# Nanobody design against a gammaproteobacterial helix-hairpin-helix protein

The target is a helix-hairpin-helix domain-containing protein from Gammaproteobacteria.

Target sequence: MEWFTRMLFTALLLVSTNLLAGPVDINSADAAALATALNGVGEAKAKAIVAHRNQHGAFRSVDELALVKGIGQRLVDINRDAIRIGDPAAVENSR

Starting nanobody, numbered sequentially: QVQLQESGGGLVQAGGSLRLSCAASGNPSLLSVMGWYRQAPGKEREFVAAITDGGITAYADSVKGRFTISRDNAKNTVYLQMNSLKPEDTAVYYCASGLGRYWGQGTQVTVSS

All structures and mutational effects described here are computed predictions, not measurements.

## CDR2 and CDR3 opposite target Leu67 and His56

In the first trial, p.Ala58Asp/p.Gly98Ala, predicted recognition of the target is far poorer. In the parent sequence, binder Ala58 rests against target Leu67, while binder Gly98 grazes target His56 and Gly57. The variant cannot be placed reliably. A carboxylate beside leucine could be costly, as could a methyl group where the loop needs glycine.

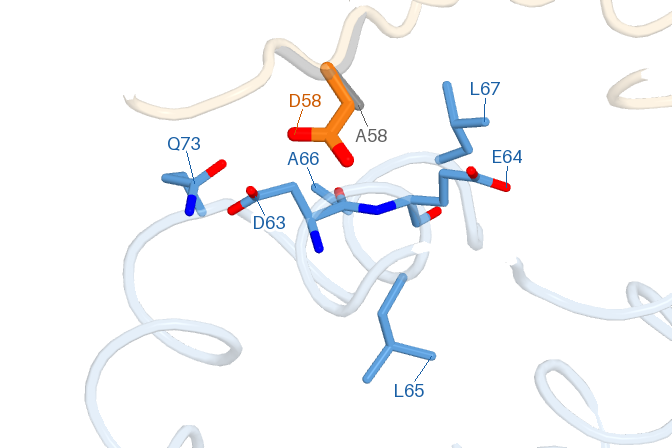
Mutation p.Ala58Asp laid onto the parent pose near target Asp63, Glu64 and Leu67, with the old side chain gray, the new one orange and target residues blue. Here and below, any dashes link polar atoms that lie close in one sampled model; a bond that most other predictions lack is treated as absent in the text.

The modelled interaction between the target and p.Ala50His/p.Leu99Ile suffers. Binder Ala50 also lies against target Leu67, and binder Leu99 covers target His56 and Gly57 while its backbone hydrogen-bonds to target Arg60. With the variant's placement uncertain, I can only suspect that histidine crowds the leucine or that isoleucine's branching disturbs CDR3.

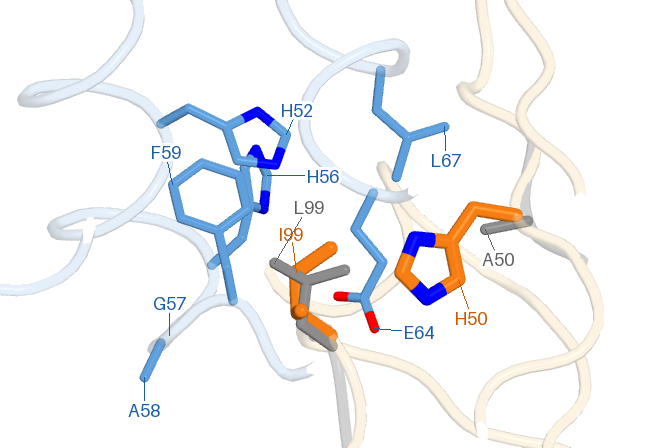
Mutations p.Ala50His/p.Leu99Ile laid onto the parent pose near target His56, Gly57 and Leu67.

With p.Thr57Ser/p.Leu99Phe applied, binding is predicted to be reduced. Binder residue 57 skims target Ala66 and Leu67 either way. The phenylalanine keeps the contact with target His56 and the backbone bond to Arg60, trading Gly57 for His52, Glu64 and Leu67. These contacts do not explain the decline, and the starting sequence remains the parent.

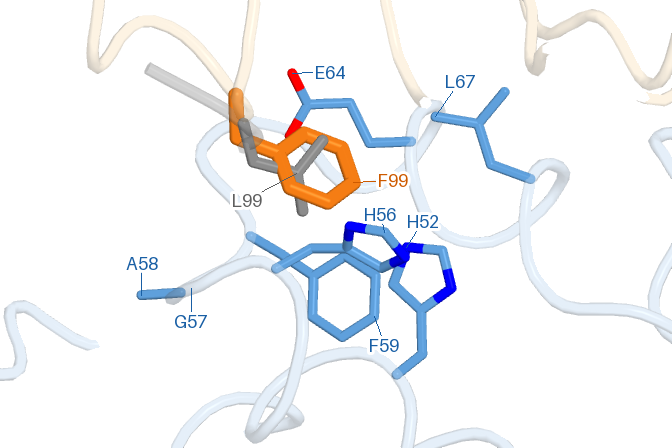
Mutation p.Leu99Phe with target His52, His56, Glu64 and Leu67.

## CDR1 and the loop around target Arg60

The p.Val33Arg/p.Ile56Asn mutant is expected to bind more avidly than the parent sequence, and replaces it. Binder Val33 simply leans on target His56. Arginine reaches further, lying along target His56 and Leu67 and hydrogen-bonding to His52 and the backbone of Gly57 and Ala58, despite the nearby positive Arg60. Binder Asn56 keeps isoleucine's contact with target Leu67 and adds a hydrogen bond to its backbone.

The pose shifts as well. Binder Thr52 meets target His56, the backbone bond to target Arg60 passes from binder Leu99 to Ser97, and Leu99 pairs backbone to backbone with target His56. Satisfying the target's main-chain polar groups plausibly helps, though neither mutation can be credited alone.

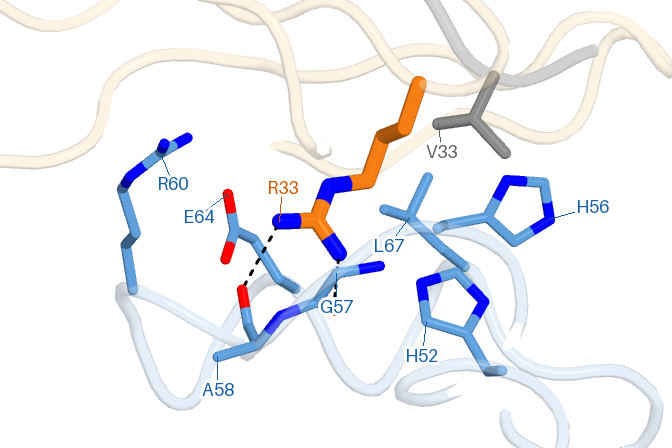
Mutation p.Val33Arg with target His52, His56, Gly57, Ala58 and Arg60.

For p.Tyr59Val/p.Ser97Asp, predicted affinity is severely compromised. Binder residue 59 stays on the fringe of target Asp63 and Gln73. Binder Asp97 loses serine's backbone bond to target Arg60, and binder Leu99 lets go of target His56. Binder Arg33 gains a salt bridge to target Glu64 and escapes Arg60's charge, apparently too little compensation.

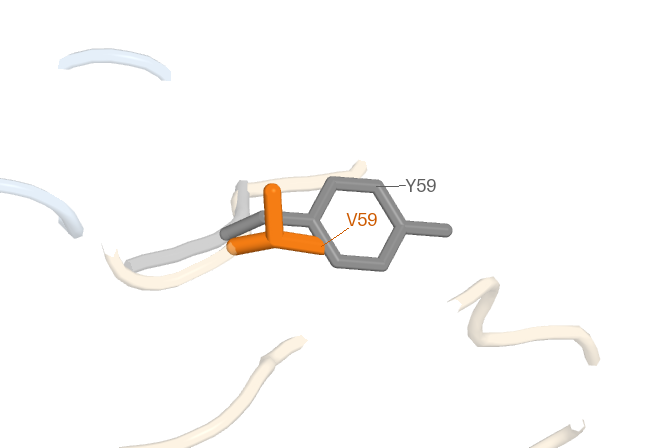
Mutation p.Tyr59Val, with no target residue close enough to be drawn.

In the p.Asn56Met/p.Ser97Asp variant, computed recognition is again much poorer. Methionine still touches target Leu67, but cannot donate asparagine's side-chain hydrogen bond. Binder Asp97 and Leu99 lose the same contacts as before, and binder Trp103 leaves target Arg60. The repetition suggests that aspartate unsettles CDR3, however attractive an acid near arginine might seem.

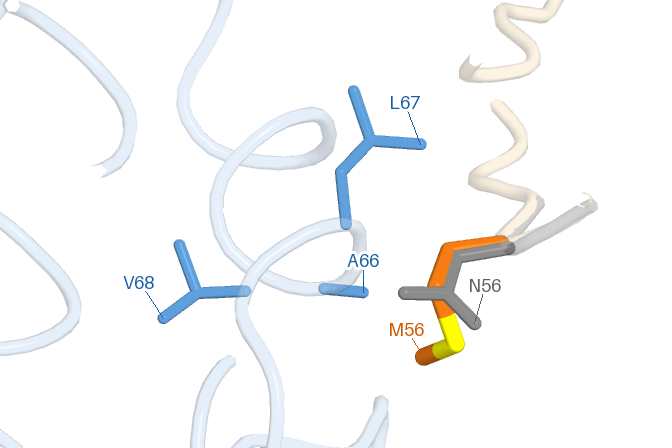
Mutation p.Asn56Met with target Ala66, Leu67 and Val68.

The predicted interaction between the target and p.Ser32Pro/p.Arg101Ser benefits, and both mutations are carried forward. Binder residue 32 exchanges a hydrogen bond to target His56 for packing against it. Binder Arg101 has no lasting contact, whereas serine just reaches target Arg60, which also gains a hydrogen bond from binder Tyr37. Proline may steady CDR1, and removing a positive charge may ease the approach to Arg60.

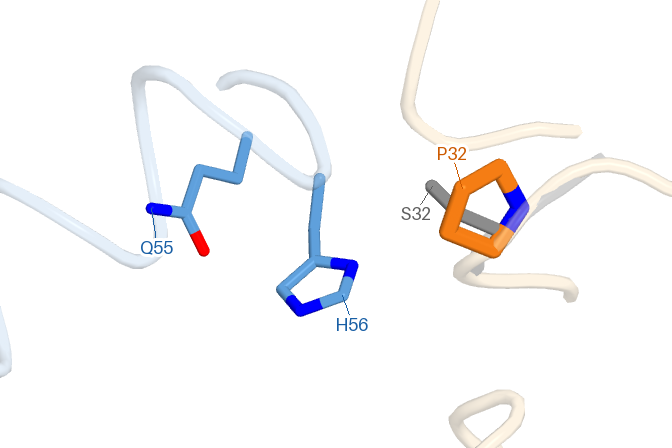
Mutation p.Ser32Pro with target Gln55 and His56.

## The flanks of CDR2 and CDR3

With p.Ala58Gly/p.Ala96Met applied, modelled binding is greatly reduced, and no dependable arrangement emerges. Glycine removes the methyl group that meets target Leu67, while methionine adds bulk where binder Ala96 only brushes target Arg60. Either could be responsible.

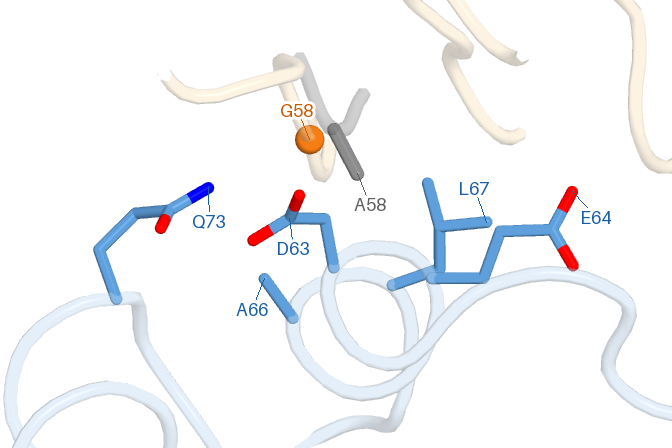
Mutation p.Ala58Gly with target Glu64, Ala66 and Leu67.

The p.Ile51Phe/p.Asp53Trp mutant is predicted to bind far less avidly than the parent sequence. Binder Ile51 and Asp53 make only glancing contact with target Leu67 and His56, respectively. The variant's docking is unresolved, but residue 51 usually points into a nanobody's core, so a larger ring there might distort CDR2.

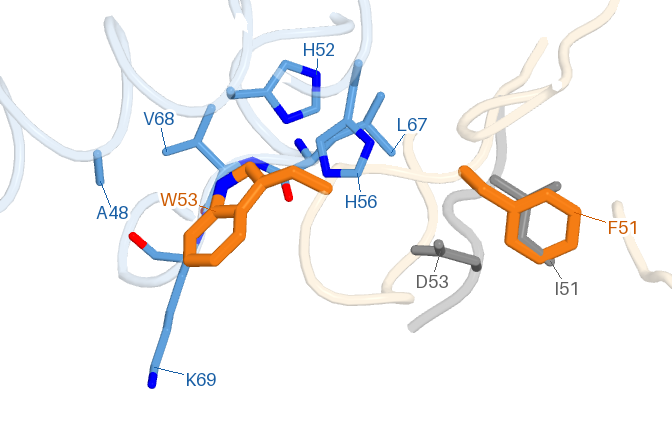
Mutations p.Ile51Phe/p.Asp53Trp laid onto the parent pose near target His52, His56 and Leu67.

Expected affinity for p.Gly98Asn/p.Ser101His falls sharply. Binder Gly98 passes lightly over target His56, Gly57 and Arg60, with binder Ser101 also near Arg60. Both replacements are larger and the complex becomes ill-defined, perhaps because this stretch has little spare room.

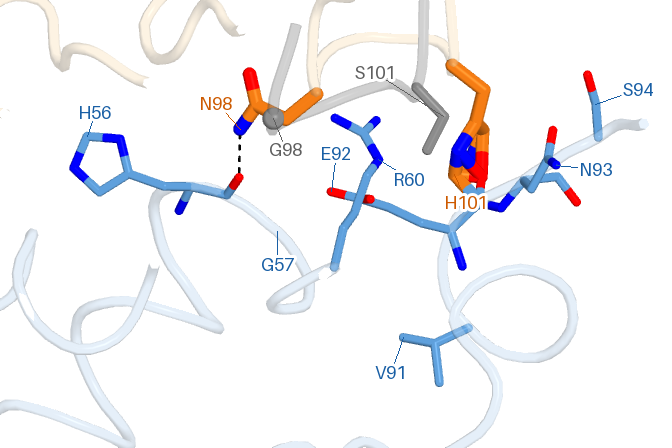
Mutations p.Gly98Asn/p.Ser101His with target His56, Gly57, Arg60 and Glu92.

In the p.Ala58Val/p.Gly98His variant, predicted recognition is far poorer, again without a trustworthy pose. Valine keeps a nonpolar group opposite target Leu67 but is wider than alanine. Since binder Gly98, beside target His56, is replaced too, valine itself cannot be blamed with confidence.

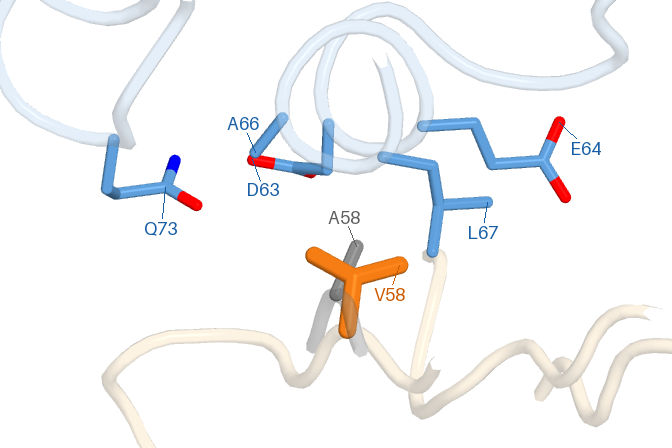
Mutation p.Ala58Val with target Glu64, Ala66 and Leu67.

## Between the target's histidines and Leu67

The computed interaction between the target and p.Arg33Tyr/p.Thr57Asp suffers badly. Tyrosine preserves the packing against target His56 and Leu67 and hydrogen-bonds to Glu64, but gives up arginine's bonds to His52 and the Gly57 and Ala58 backbone. Binder Pro32 also leaves target His56, while binder residue 57 stays peripheral. A single hydroxyl is probably a poor substitute for the guanidinium group.

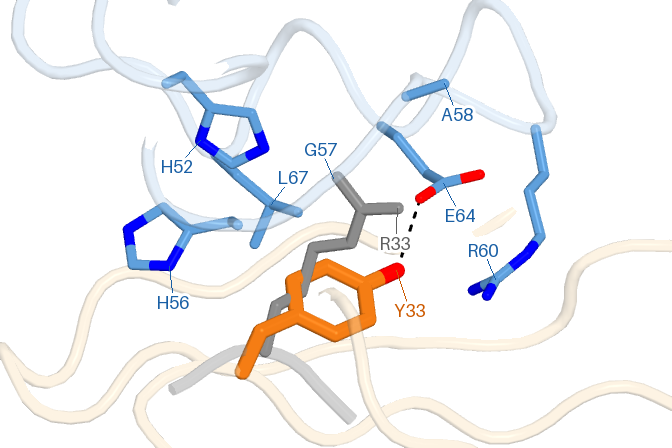
Mutation p.Arg33Tyr with target His52, His56, Glu64 and Leu67.

With p.Thr57Phe/p.Ala96Arg applied, binding is predicted to be much reduced. The phenylalanine, like threonine, hardly reaches target Ala66 and Leu67. Binder Arg96 brings a positive charge close to target Arg60, and binder Arg33 loses its bonds to the backbone of target Gly57 and Ala58. Repulsion or sheer bulk may be disturbing that network.

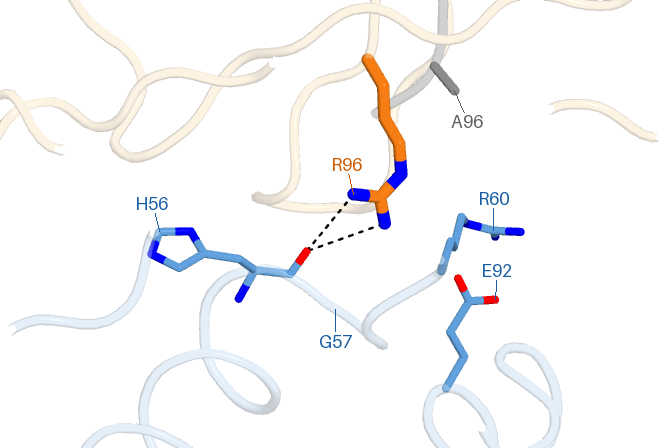
Mutation p.Ala96Arg with target His56, Gly57, Arg60 and Glu92.

The p.Thr57Arg/p.Gly98Trp mutant is expected to bind far less avidly than the parent sequence. Large side chains replace light contacts, from binder Thr57 to target Ala66 and Leu67 and from binder Gly98 to the target's Arg60 loop, and the pose is uncertain. Alanine, asparagine, histidine and tryptophan at 98 have all accompanied large losses. This suggests a need for glycine's small size or backbone freedom, although each came with another mutation.

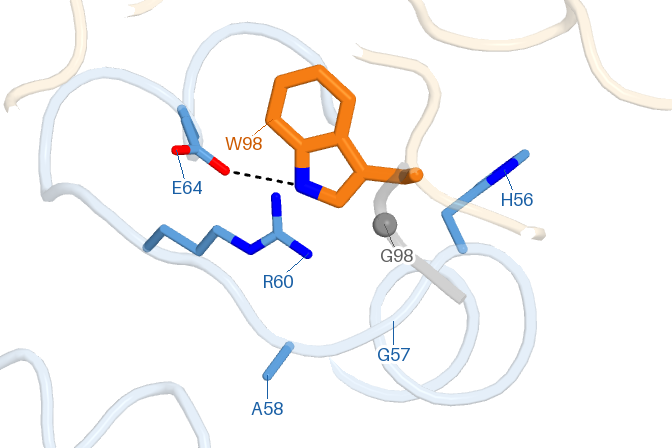
Mutation p.Gly98Trp with target His56, Gly57 and Arg60.

Modelled affinity for p.Pro32Val/p.Asn56Phe is heavily compromised. The parent sequence sets binder Pro32 against target His56 and bonds binder Asn56 to the backbone of target Leu67. No reliable picture of the new contacts is available, but valine lacks proline's constraint and phenylalanine, like methionine, cannot supply that bond.

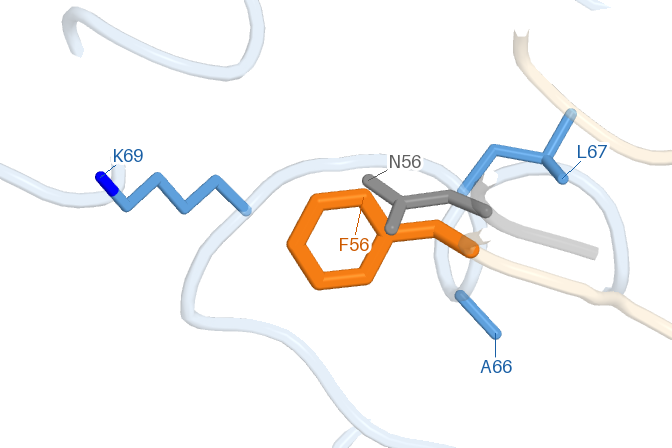
Mutation p.Asn56Phe with target Ala66, Leu67 and Lys69.

In the p.Thr52Ile/p.Gly100Pro variant, predicted recognition is better, and both mutations are kept. Binder Thr52 sits against target Leu67, whereas isoleucine spans target His52, His56 and Leu67, a patch that plausibly suits a larger nonpolar group. Binder residue 100 makes no persistent contact in either form, so proline may act by shaping CDR3. Binder Ser101 now hydrogen-bonds to target Arg60, while binder Leu99 loses a contact with target Gln55. The two contributions cannot be separated.

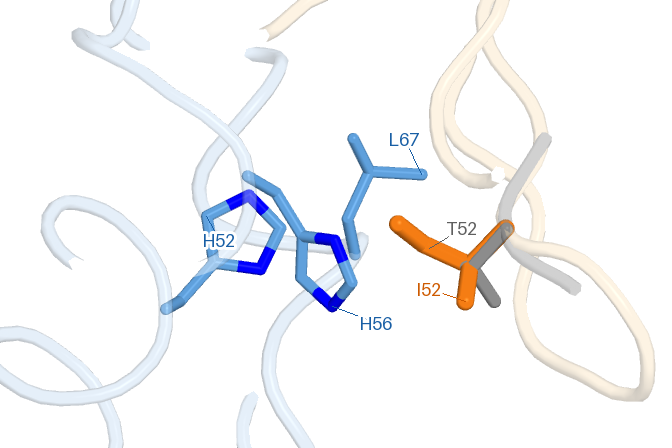
Mutation p.Thr52Ile with target His52, His56 and Leu67.

## The interface as a whole

The best design carries p.Ser32Pro/p.Val33Arg/p.Thr52Ile/p.Ile56Asn/p.Gly100Pro/p.Arg101Ser. Its interface is confidently modelled, and its predicted binding is far better than that of the starting nanobody.

Final sequence: QVQLQESGGGLVQAGGSLRLSCAASGNPSLLPRMGWYRQAPGKEREFVAAIIDGGNTAYADSVKGRFTISRDNAKNTVYLQMNSLKPEDTAVYYCASGLPSYWGQGTQVTVSS

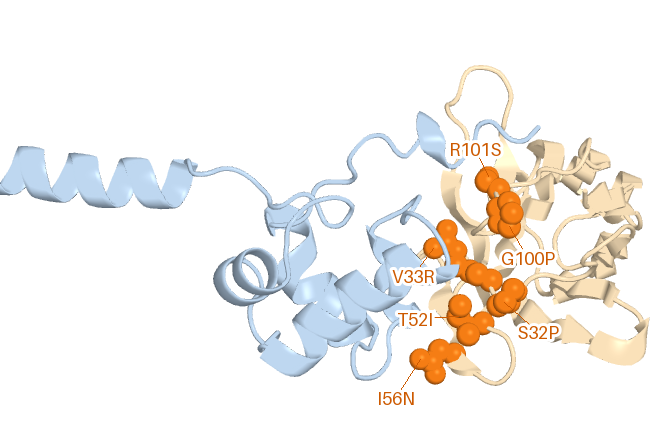
The final complex, with the target pale blue, the binder pale orange and the side chains that differ from the start as orange spheres.

The predictions favor a binder that covers target His52, His56 and Leu67 while hydrogen-bonding to the nearby backbone. On the binder, that means a long hydrogen-bond donor, arginine, at 33, an aliphatic isoleucine at 52, an amide at 56, and small alanines at 50 and 58 against the target leucine.

In CDR3 they favor Ser97, Gly98 and Leu99, a stretch that makes main-chain bonds to target Arg60 and His56, with a small polar residue at 101. Prolines at binder positions 32 and 100 accompany gains, possibly by stiffening the loops. The binder's framework aromatics stay unchanged throughout: Tyr37 meets target Arg60 and Glu64, Phe47 lies over target Ser61, Asp63 and Glu64, and Trp103 flanks target Arg60.

With the caution that every mutation was tried in a pair, the predictions argue against replacing binder Gly98, putting aspartate at 97, adding bulk at 96 or positive charge from CDR3 near target Arg60, and trading the hydrogen bonds of binder Arg33 and Asn56 for bulky aromatic or hydrophobic groups.